# Minibinder design against pyridoxamine 5'-phosphate oxidase

The target is pyridoxamine 5'-phosphate oxidase from Actinomycetes.

Target sequence: MTGTGPAPASPPGTRMVALDRQESLRLLAGVPMGRVGLTQEALPVIRPANHLVTAEGDIIIRTHAGAALLSSATQSAVVVYEADRIDEAAHTGWSVMVTGRASRVTDPRLLSRYDAALTPWVSRDMEYVVRIPSEPVTGYRLER

Starting binder sequence: MKKINYKRIIEISELMGSKEMLKLAKALKKGLPKTDKEKMKTVDLYKILVAGHFQKQHDKRFQ

Predicted complex (target, then binder):
């Protein structure tokens, strides 16, 4: 766990600390927005999203018909989801990325639960809910 | 099954520098998967590799 020999001199500015799953998901839950990375017609695509993180570690996103995320969920495609908070002046912060197969949530009880927990961010034309399980989770913290 | 844009898949695979993605892209272009089921598996593997590329770039940025 700990190093026993002399460490090389750190680069000026920051050190990287890998985060475990629990801390990564806690940080992800603490911000309202991230970005999903997916494939749309062969093209790697990034789309911003507002999310909820469930106690089980699922990423929940409300979306609309025609969105690339809904199409990915319908096809059970593997996607990534990233959120971060970086203070560039202090050179500190964190970044978390989740990988998982997207799916559409259709169970009315889950839909009701998620609607109650999601803060309205945009208009009510977002009628669909997508779930991304956190399998795996990778997180990094930038420290001085 | 939606029309596959093989030119774009090859182009993106080359841009990303992934031998694995390029191999899958060329197989799809040649029609090597014989059934729709096998074609969809190959497309799924391509999407997995795209996700993996995002993950790898994330790791590189922070390591």
């Amino acid at each position: 766990m700990t190093g026993t020999g002399p460490a090389p001199a750190s680069p000026p500015g920051t050190r990287m600390v890998a985060l475990d799953r629990q801390e990564s998901l806690r940080l992800l839950a603490g911000v309202p927005m991230g970005r999903v990375g997916l494939t749309q017609e062969a093209l790697p695509v990034i789309r911003p999203a507002n999310h909820l993180v469930t106690a089980e570690g699922d990423i929940i996103i409300r979306t609309h018909a025609g969105a690339a995320l809904l199409s990915s969920a319908t096809q059970s495609a593997v996607v990534v989801y990233e959120a971060d908070r970086i203070d560039e002046a202090a050179h500190t912060g964190w970044s978390v990325m989740v990988t998982g197969r997207a799916s559409r949530v259709t169970d009315p009880r889950l839909l009701s639960r998620y609607d109650a927990a999601l803060t309205p961010w945009v208009s009510r034309d977002m009628e669909y809910v997508v779930r991304i399980p956190s399998e795996p989770v990778t997180g990094y913290r930038l420290e001085r | 099954m939606k029309k596959i844009n093989y030119k774009r898949i090859i182009e993106i695979s080359e841009l990303m520098g992934s031998k694995e993605m390029l191999k899958l892209a060329k197989a799809l272009k040649k029609g090597l998967p014989k059934t729709d089921k096998e074609k969809m598996k190959t497309v799924d593997l391509y999407k997995i590799l795209v996700a993996g590329h995002f993950q790898k770039q994330h790791d590189k940025r922070f390591q």

All structures and binding outcomes described here are computed predictions, not measurements.

## Helix 3 at the target's strands

The first mutation is H58W, in binder helix 3. His58 hydrogen-bonds to target Ser95 and lies against Ser95, Val96, Met97 and Tyr140. The mutant ranks better than the starting design and becomes the reference, the design on which further mutations are made.

Trp58 keeps those contacts and also reaches target Thr138 and Gly139. The larger indole probably covers more of the strand surface while still offering a hydrogen-bond donor. Elsewhere, binder Arg8 gains a hydrogen bond to the backbone of target Glu41, and binder Met40 and Val50 meet target Ala73 and Thr39, respectively. Binder Ile9 and Ile12 lose some packing, and Lys47 loses its bond to target Gln75.

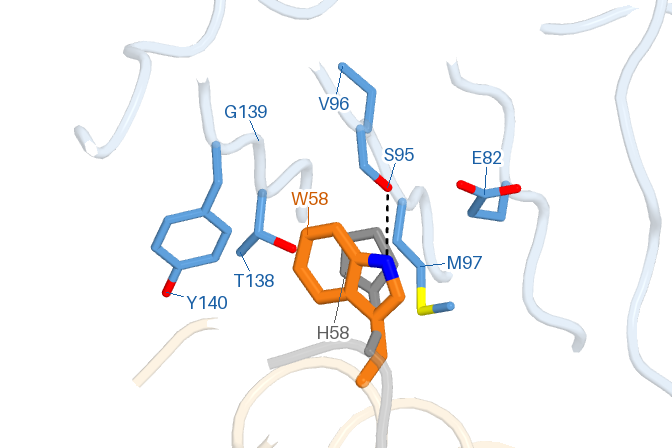
H58W beside target Ser95, Val96, Met97, Thr138 and Tyr140, with the old side chain gray, the new one orange and target residues blue. Throughout, dashed lines are the polar contacts of just the one model drawn; only those that persist from model to model count as bonds in the text.

## Contacts with target Ala42 and Ala73

I9M replaces a helix 1 isoleucine that only grazes target Ala42. The mutant scores far below the reference and has no reliably predicted bound position. So faint a contact does not explain so large a drop.

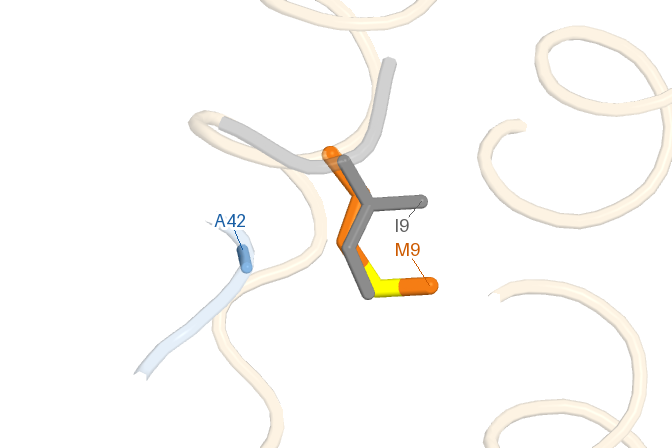
I9M beside target Ala42.

M40E puts an acid in place of the helix 3 methionine that rests on target Ala73. It underperforms badly in silico, and its placement on the target is uncertain. Trading a hydrophobic contact for a charge may be costly in this sequence context.

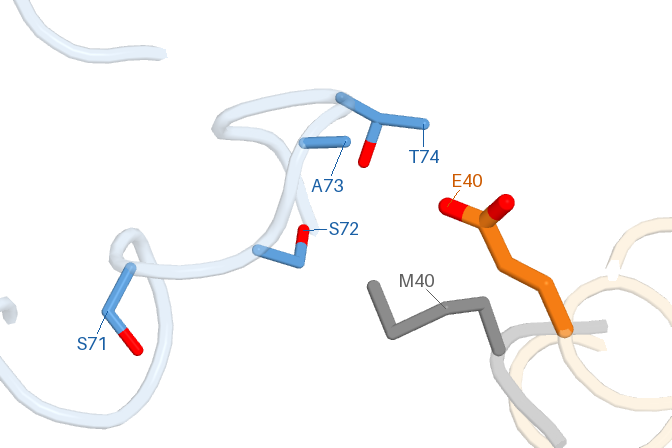
M40E with target Ser71, Ser72, Ala73 and Thr74.

## The end of helix 3 and the other helices

D59E lengthens a binder aspartate that sits just within reach of target Thr138 and Tyr140. This mutant scores above the reference and replaces it. Glu59 touches the same pair just as lightly, while binder Phe54 gains packing against target Ile46 and Trp58 loses target Gly139. A small adjustment of the helix may account for the gain.

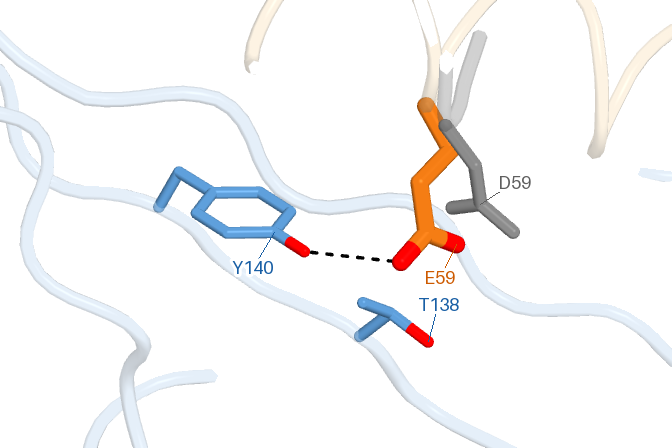
D59E near target Thr138 and Tyr140.

I9M is now made with Glu59 present, and binder Ile9 still only brushes target Ala42. The mutant ranks far worse, again with no dependable model of the complex. Flexible methionine might disturb the binder's own packing in this background, but the target contacts offer no explanation.

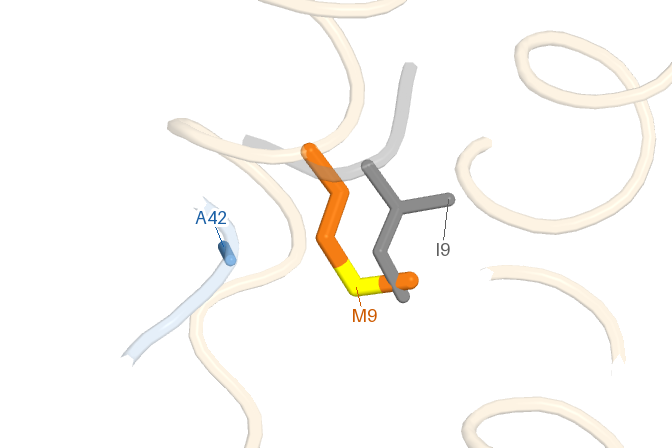
I9M and target Ala42.

F62V shrinks a ring near the binder's C-terminus that lies against target Met16, Ser95 and Tyr140. The result is expected to be a much weaker binder, and no trustworthy bound arrangement emerges. Valine is probably too short to span those residues, and its β-branching is generally unfavorable in a helix.

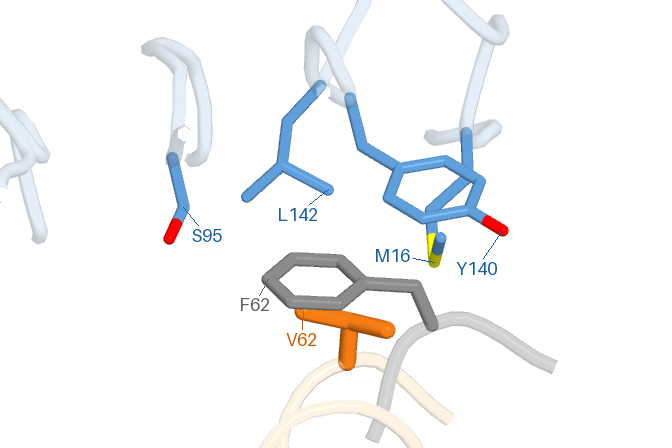
F62V with target Met16, Ser95, Tyr140 and Leu142.

R61E reverses the charge of a binder arginine in marginal contact with target Met16. It scores far below the reference. Glu61 makes no persistent target contact, so the cause is unclear. One possibility is that a negative charge is poorly suited to the helix's C-terminal end, close to binder Glu59.

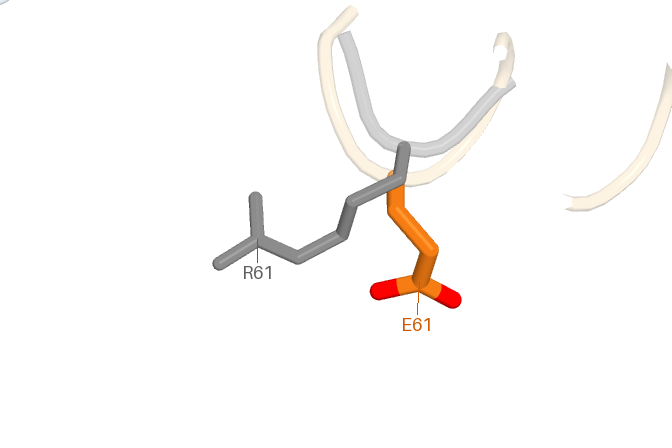
R61E, with no target residue close enough to draw.

L22K changes a helix 2 leucine that has no lasting contact with the target. The mutant outperforms the reference in silico and is carried forward. Lys22 also stays off the target, and binder Gln55 loses its hydrogen bond to target Thr99. These contacts do not explain the improvement.

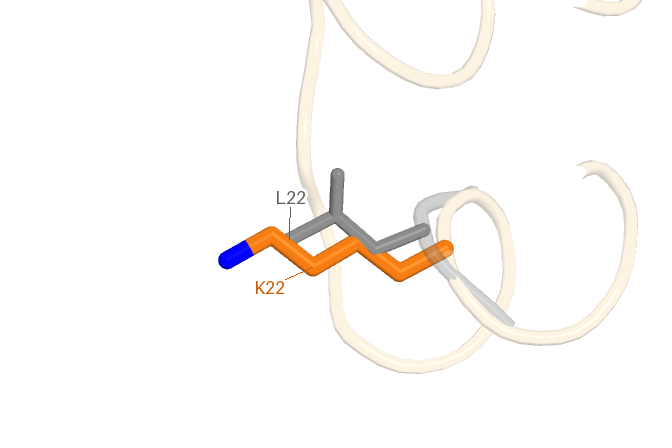
L22K, with no target residue within drawing range.

## Around target Tyr140

E59A removes a binder glutamate that, in the current reference, leans on target Tyr140 and hydrogen-bonds to it. The mutant ranks about level with the reference, so Glu59 stays. Ala59 has no stable contact with the target, which suggests that the bond adds little, perhaps because water can satisfy the tyrosine equally well.

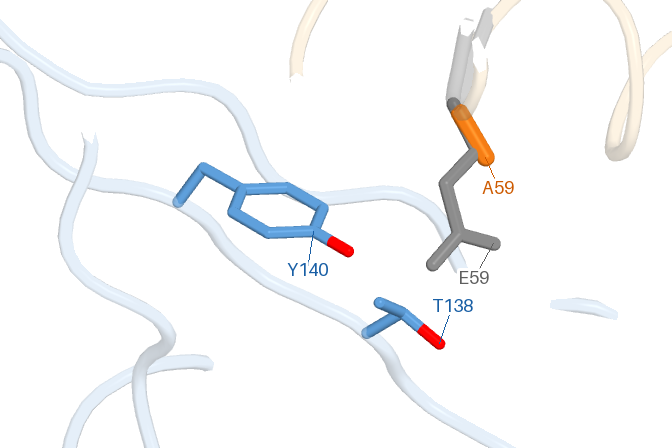
E59A near target Thr138 and Tyr140.

F62I puts an aliphatic side chain where the binder's ring covers target Met16, Ser95 and Tyr140. It ranks worse and is dropped. Ile62 still reaches target Met16 and Tyr140 but misses Ser95, and binder Glu59 loses its hold on Tyr140. Together with the larger drop for valine, this suggests that the site favors a broad side chain over a smaller, β-branched one.

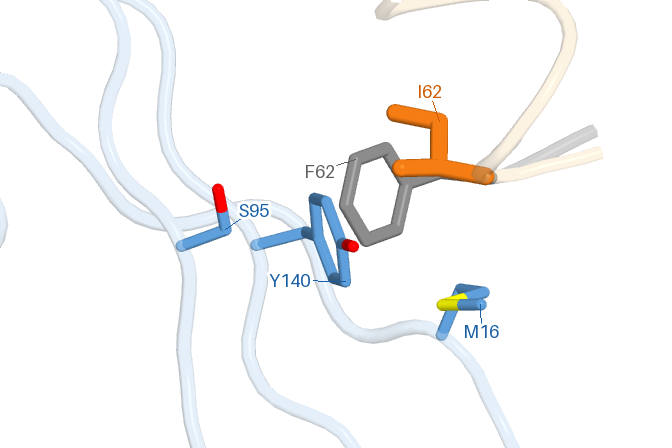
F62I among target Met16, Ser95 and Tyr140.

## Around target Pro44 and Val78

I9M+I12Q+M40E changes three binder residues at once. Ile9 skims target Ala42, Ile12 sits against target Pro44, and Met40 rests on target Ala73. The combination scores above the reference, and all three mutations are kept.

Met9 remains in faint contact with Ala42, Gln12 still lies on Pro44, and Glu40 has no consistent target partner. Binder Lys47 regains its hydrogen bond to target Gln75, while binder Ala51 loses contact with target Val79. I9M and M40E each ranked far worse alone, so context evidently matters. I12Q cannot be given the credit, because it is not tested alone and the reference has also changed since those single mutants.

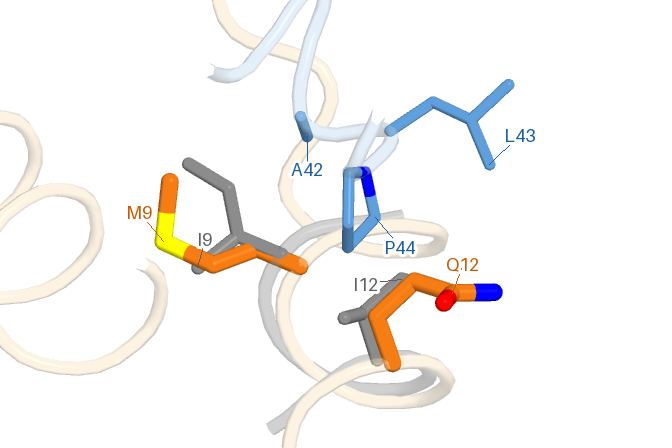
I9M+I12Q beside target Ala42, Leu43 and Pro44.

A51F enlarges a helix 3 alanine that sits against target Val78. In silico, the mutant underperforms by a wide margin. Phe51 reaches target Gly37, Leu38, Val78, Val79 and Val80, but the whole binder shifts. New contacts appear, including a salt bridge from binder Glu40 to target Arg101, while binder Lys47, Ile48 and Val50 lose their respective interactions with target Gln75, Val78 and Thr39. The ring probably cannot fit without displacing the helix, so its extra contacts come at the expense of the overall fit.

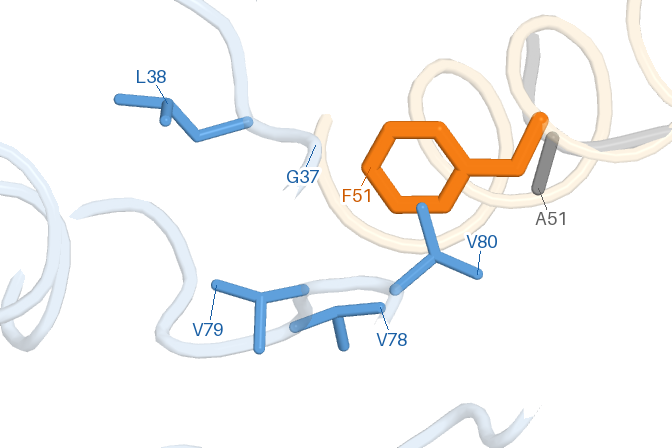
A51F with target Gly37, Leu38, Val78, Val79 and Val80, the old binder superimposed on the new pose.

Q12E turns the binder glutamine lying on target Pro44 into an acid of almost the same shape. It ranks far worse, and the complex is no longer predicted with confidence. Both isoleucine and glutamine are accommodated here, so charge is the likely problem: a carboxylate is costly to shield from water against a proline ring.

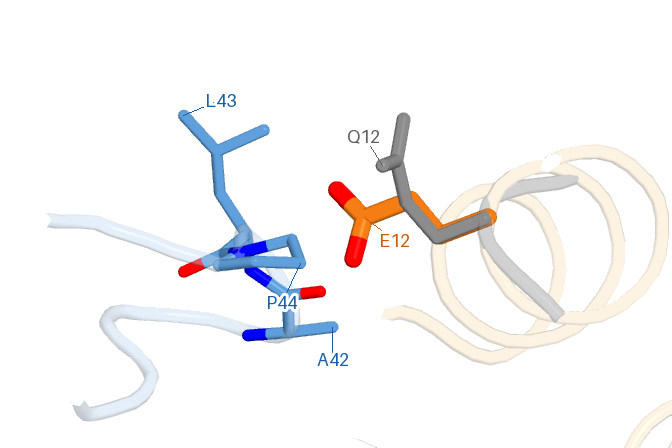
Q12E overlaid on the earlier pose, with target Ala42, Leu43 and Pro44.

## The target's Ala42 loop and the binder's tail

Y46R replaces a helix 3 tyrosine that presses against target Ala42 and hydrogen-bonds to its backbone. This mutant is expected to be a far weaker binder, with no well-defined position on the target. Arginine can donate hydrogen bonds, but its flexible, charged chain probably cannot reproduce the ring's fit against the loop.

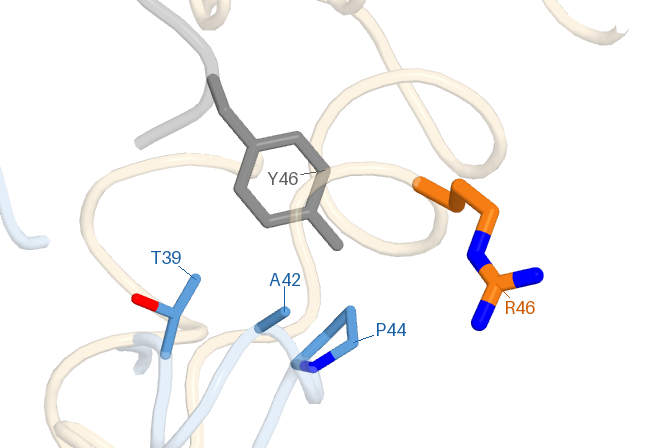
Y46R overlaid on the earlier pose, with target Thr39, Ala42 and Pro44.

Q63S shortens the binder's C-terminal residue, which makes only glancing contact with target Tyr140. The ranking is essentially unchanged, and Gln63 is retained. Ser63 forms no lasting target contact, consistent with a loose chain end that contributes little.

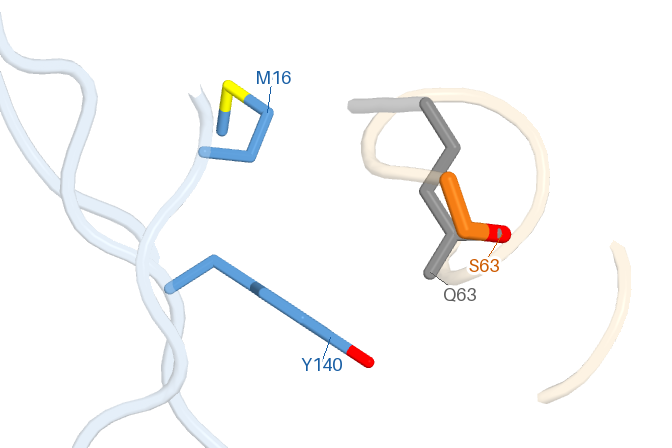
Q63S near target Met16 and Tyr140.

Y46V substitutes a small hydrophobic residue for the binder tyrosine that covers target Ala42 and bonds to its backbone. It scores far below the reference and cannot be placed reliably. Valine has neither the reach nor the hydroxyl. With Y46R, this points to a need for tyrosine's shape, although neither mutant separates the ring's role from the hydroxyl's.

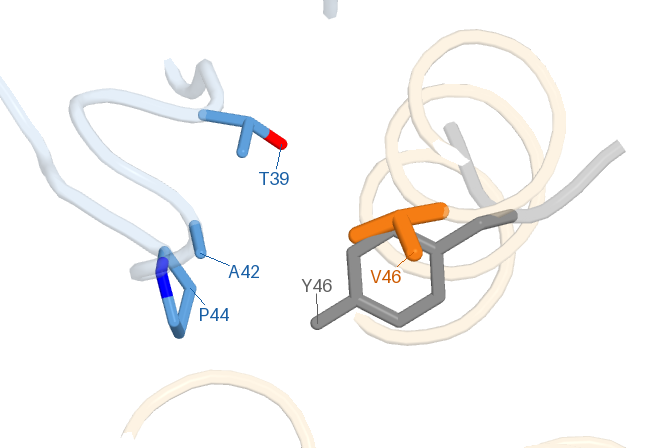
Y46V with target Thr39, Ala42 and Pro44.

## Target Thr39 through Leu43

K47N shortens a helix 3 lysine that runs along target Thr39 and hydrogen-bonds to target Gln75. The mutant is expected to be a stronger binder and becomes the reference. Asn47 hydrogen-bonds to Thr39 and contacts target Ala77, and binder Tyr46 now also settles against Thr39. The short, neutral amide seems to suit this close approach and may leave more room for the tyrosine.

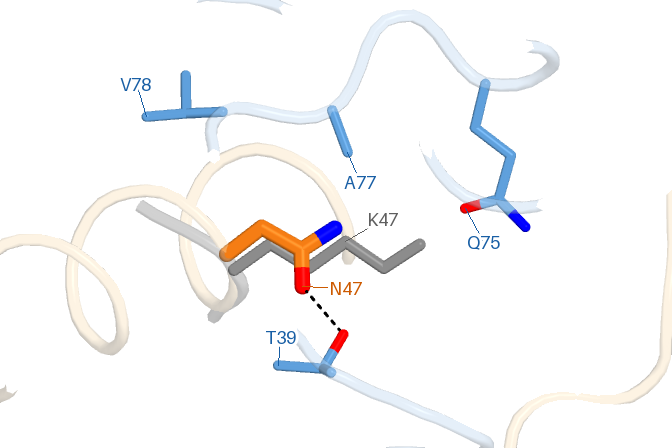
K47N with target Thr39, Gln75, Ala77 and Val78.

R8M replaces a helix 1 arginine that bonds to the backbone of target Glu41 and lies across Ala42 and Leu43. It scores about the same as the reference, so Arg8 stays. Met8 keeps the packing without the hydrogen bond, and binder Glu59 loses its contacts with target Tyr140. The nonpolar stretch of the side chain may matter more here than its charged tip.

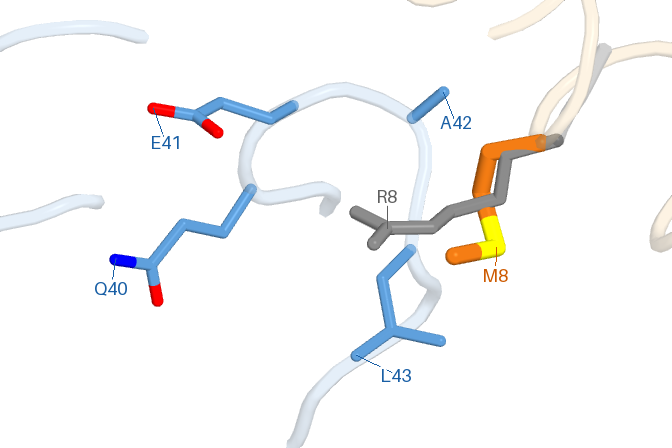
R8M beside target Gln40, Glu41, Ala42 and Leu43.

## The whole interface

The best design carries I9M+I12Q+L22K+M40E+K47N+H58W+D59E. It ranks far better than the starting design, and its interface is predicted with confidence.

Final binder sequence: MKKINYKRMIEQSELMGSKEMKKLAKALKKGLPKTDKEKEKTVDLYNILVAGHFQKQWEKRFQ

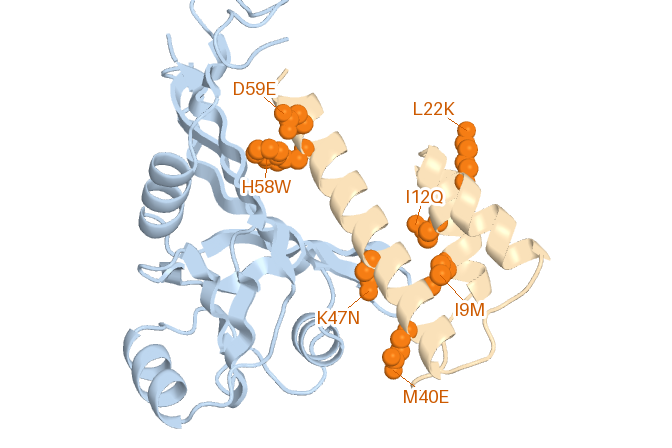
The final complex, with the target pale blue, the binder pale orange and side chains that differ from the start as orange spheres.

The predictions favor a helix that lays a row of aromatic side chains along the target's strands and the adjoining loop. Binder Tyr46 meets target Thr39 and Ala42, and binder Phe54, never varied, covers target Gly37, Leu38, Pro44, Ile46 and Val80. Tryptophan is preferred to histidine at position 58, between target Ser95 and Tyr140, and phenylalanine to smaller branched residues at 62.

Among these anchors, the models favor a short polar residue at 47 and a small one at 51. Further support, untested by mutation, comes from binder Asp44 in a salt bridge with target Arg101, Ile48 on target Val78, and Gln55 bonded to target Thr138. In helix 1, uncharged binder Gln12 and Met16 cover target Pro44, and position 8 accepts arginine or methionine. Positions 59 and 63 tolerate smaller side chains.

The predictions argue against bulk at binder position 51, acids at 12 or 61, arginine or valine at 46, and shrinking Phe62. Met9 and Glu40 are favored only in the combination and background in which they were adopted, and are not predicted improvements on their own.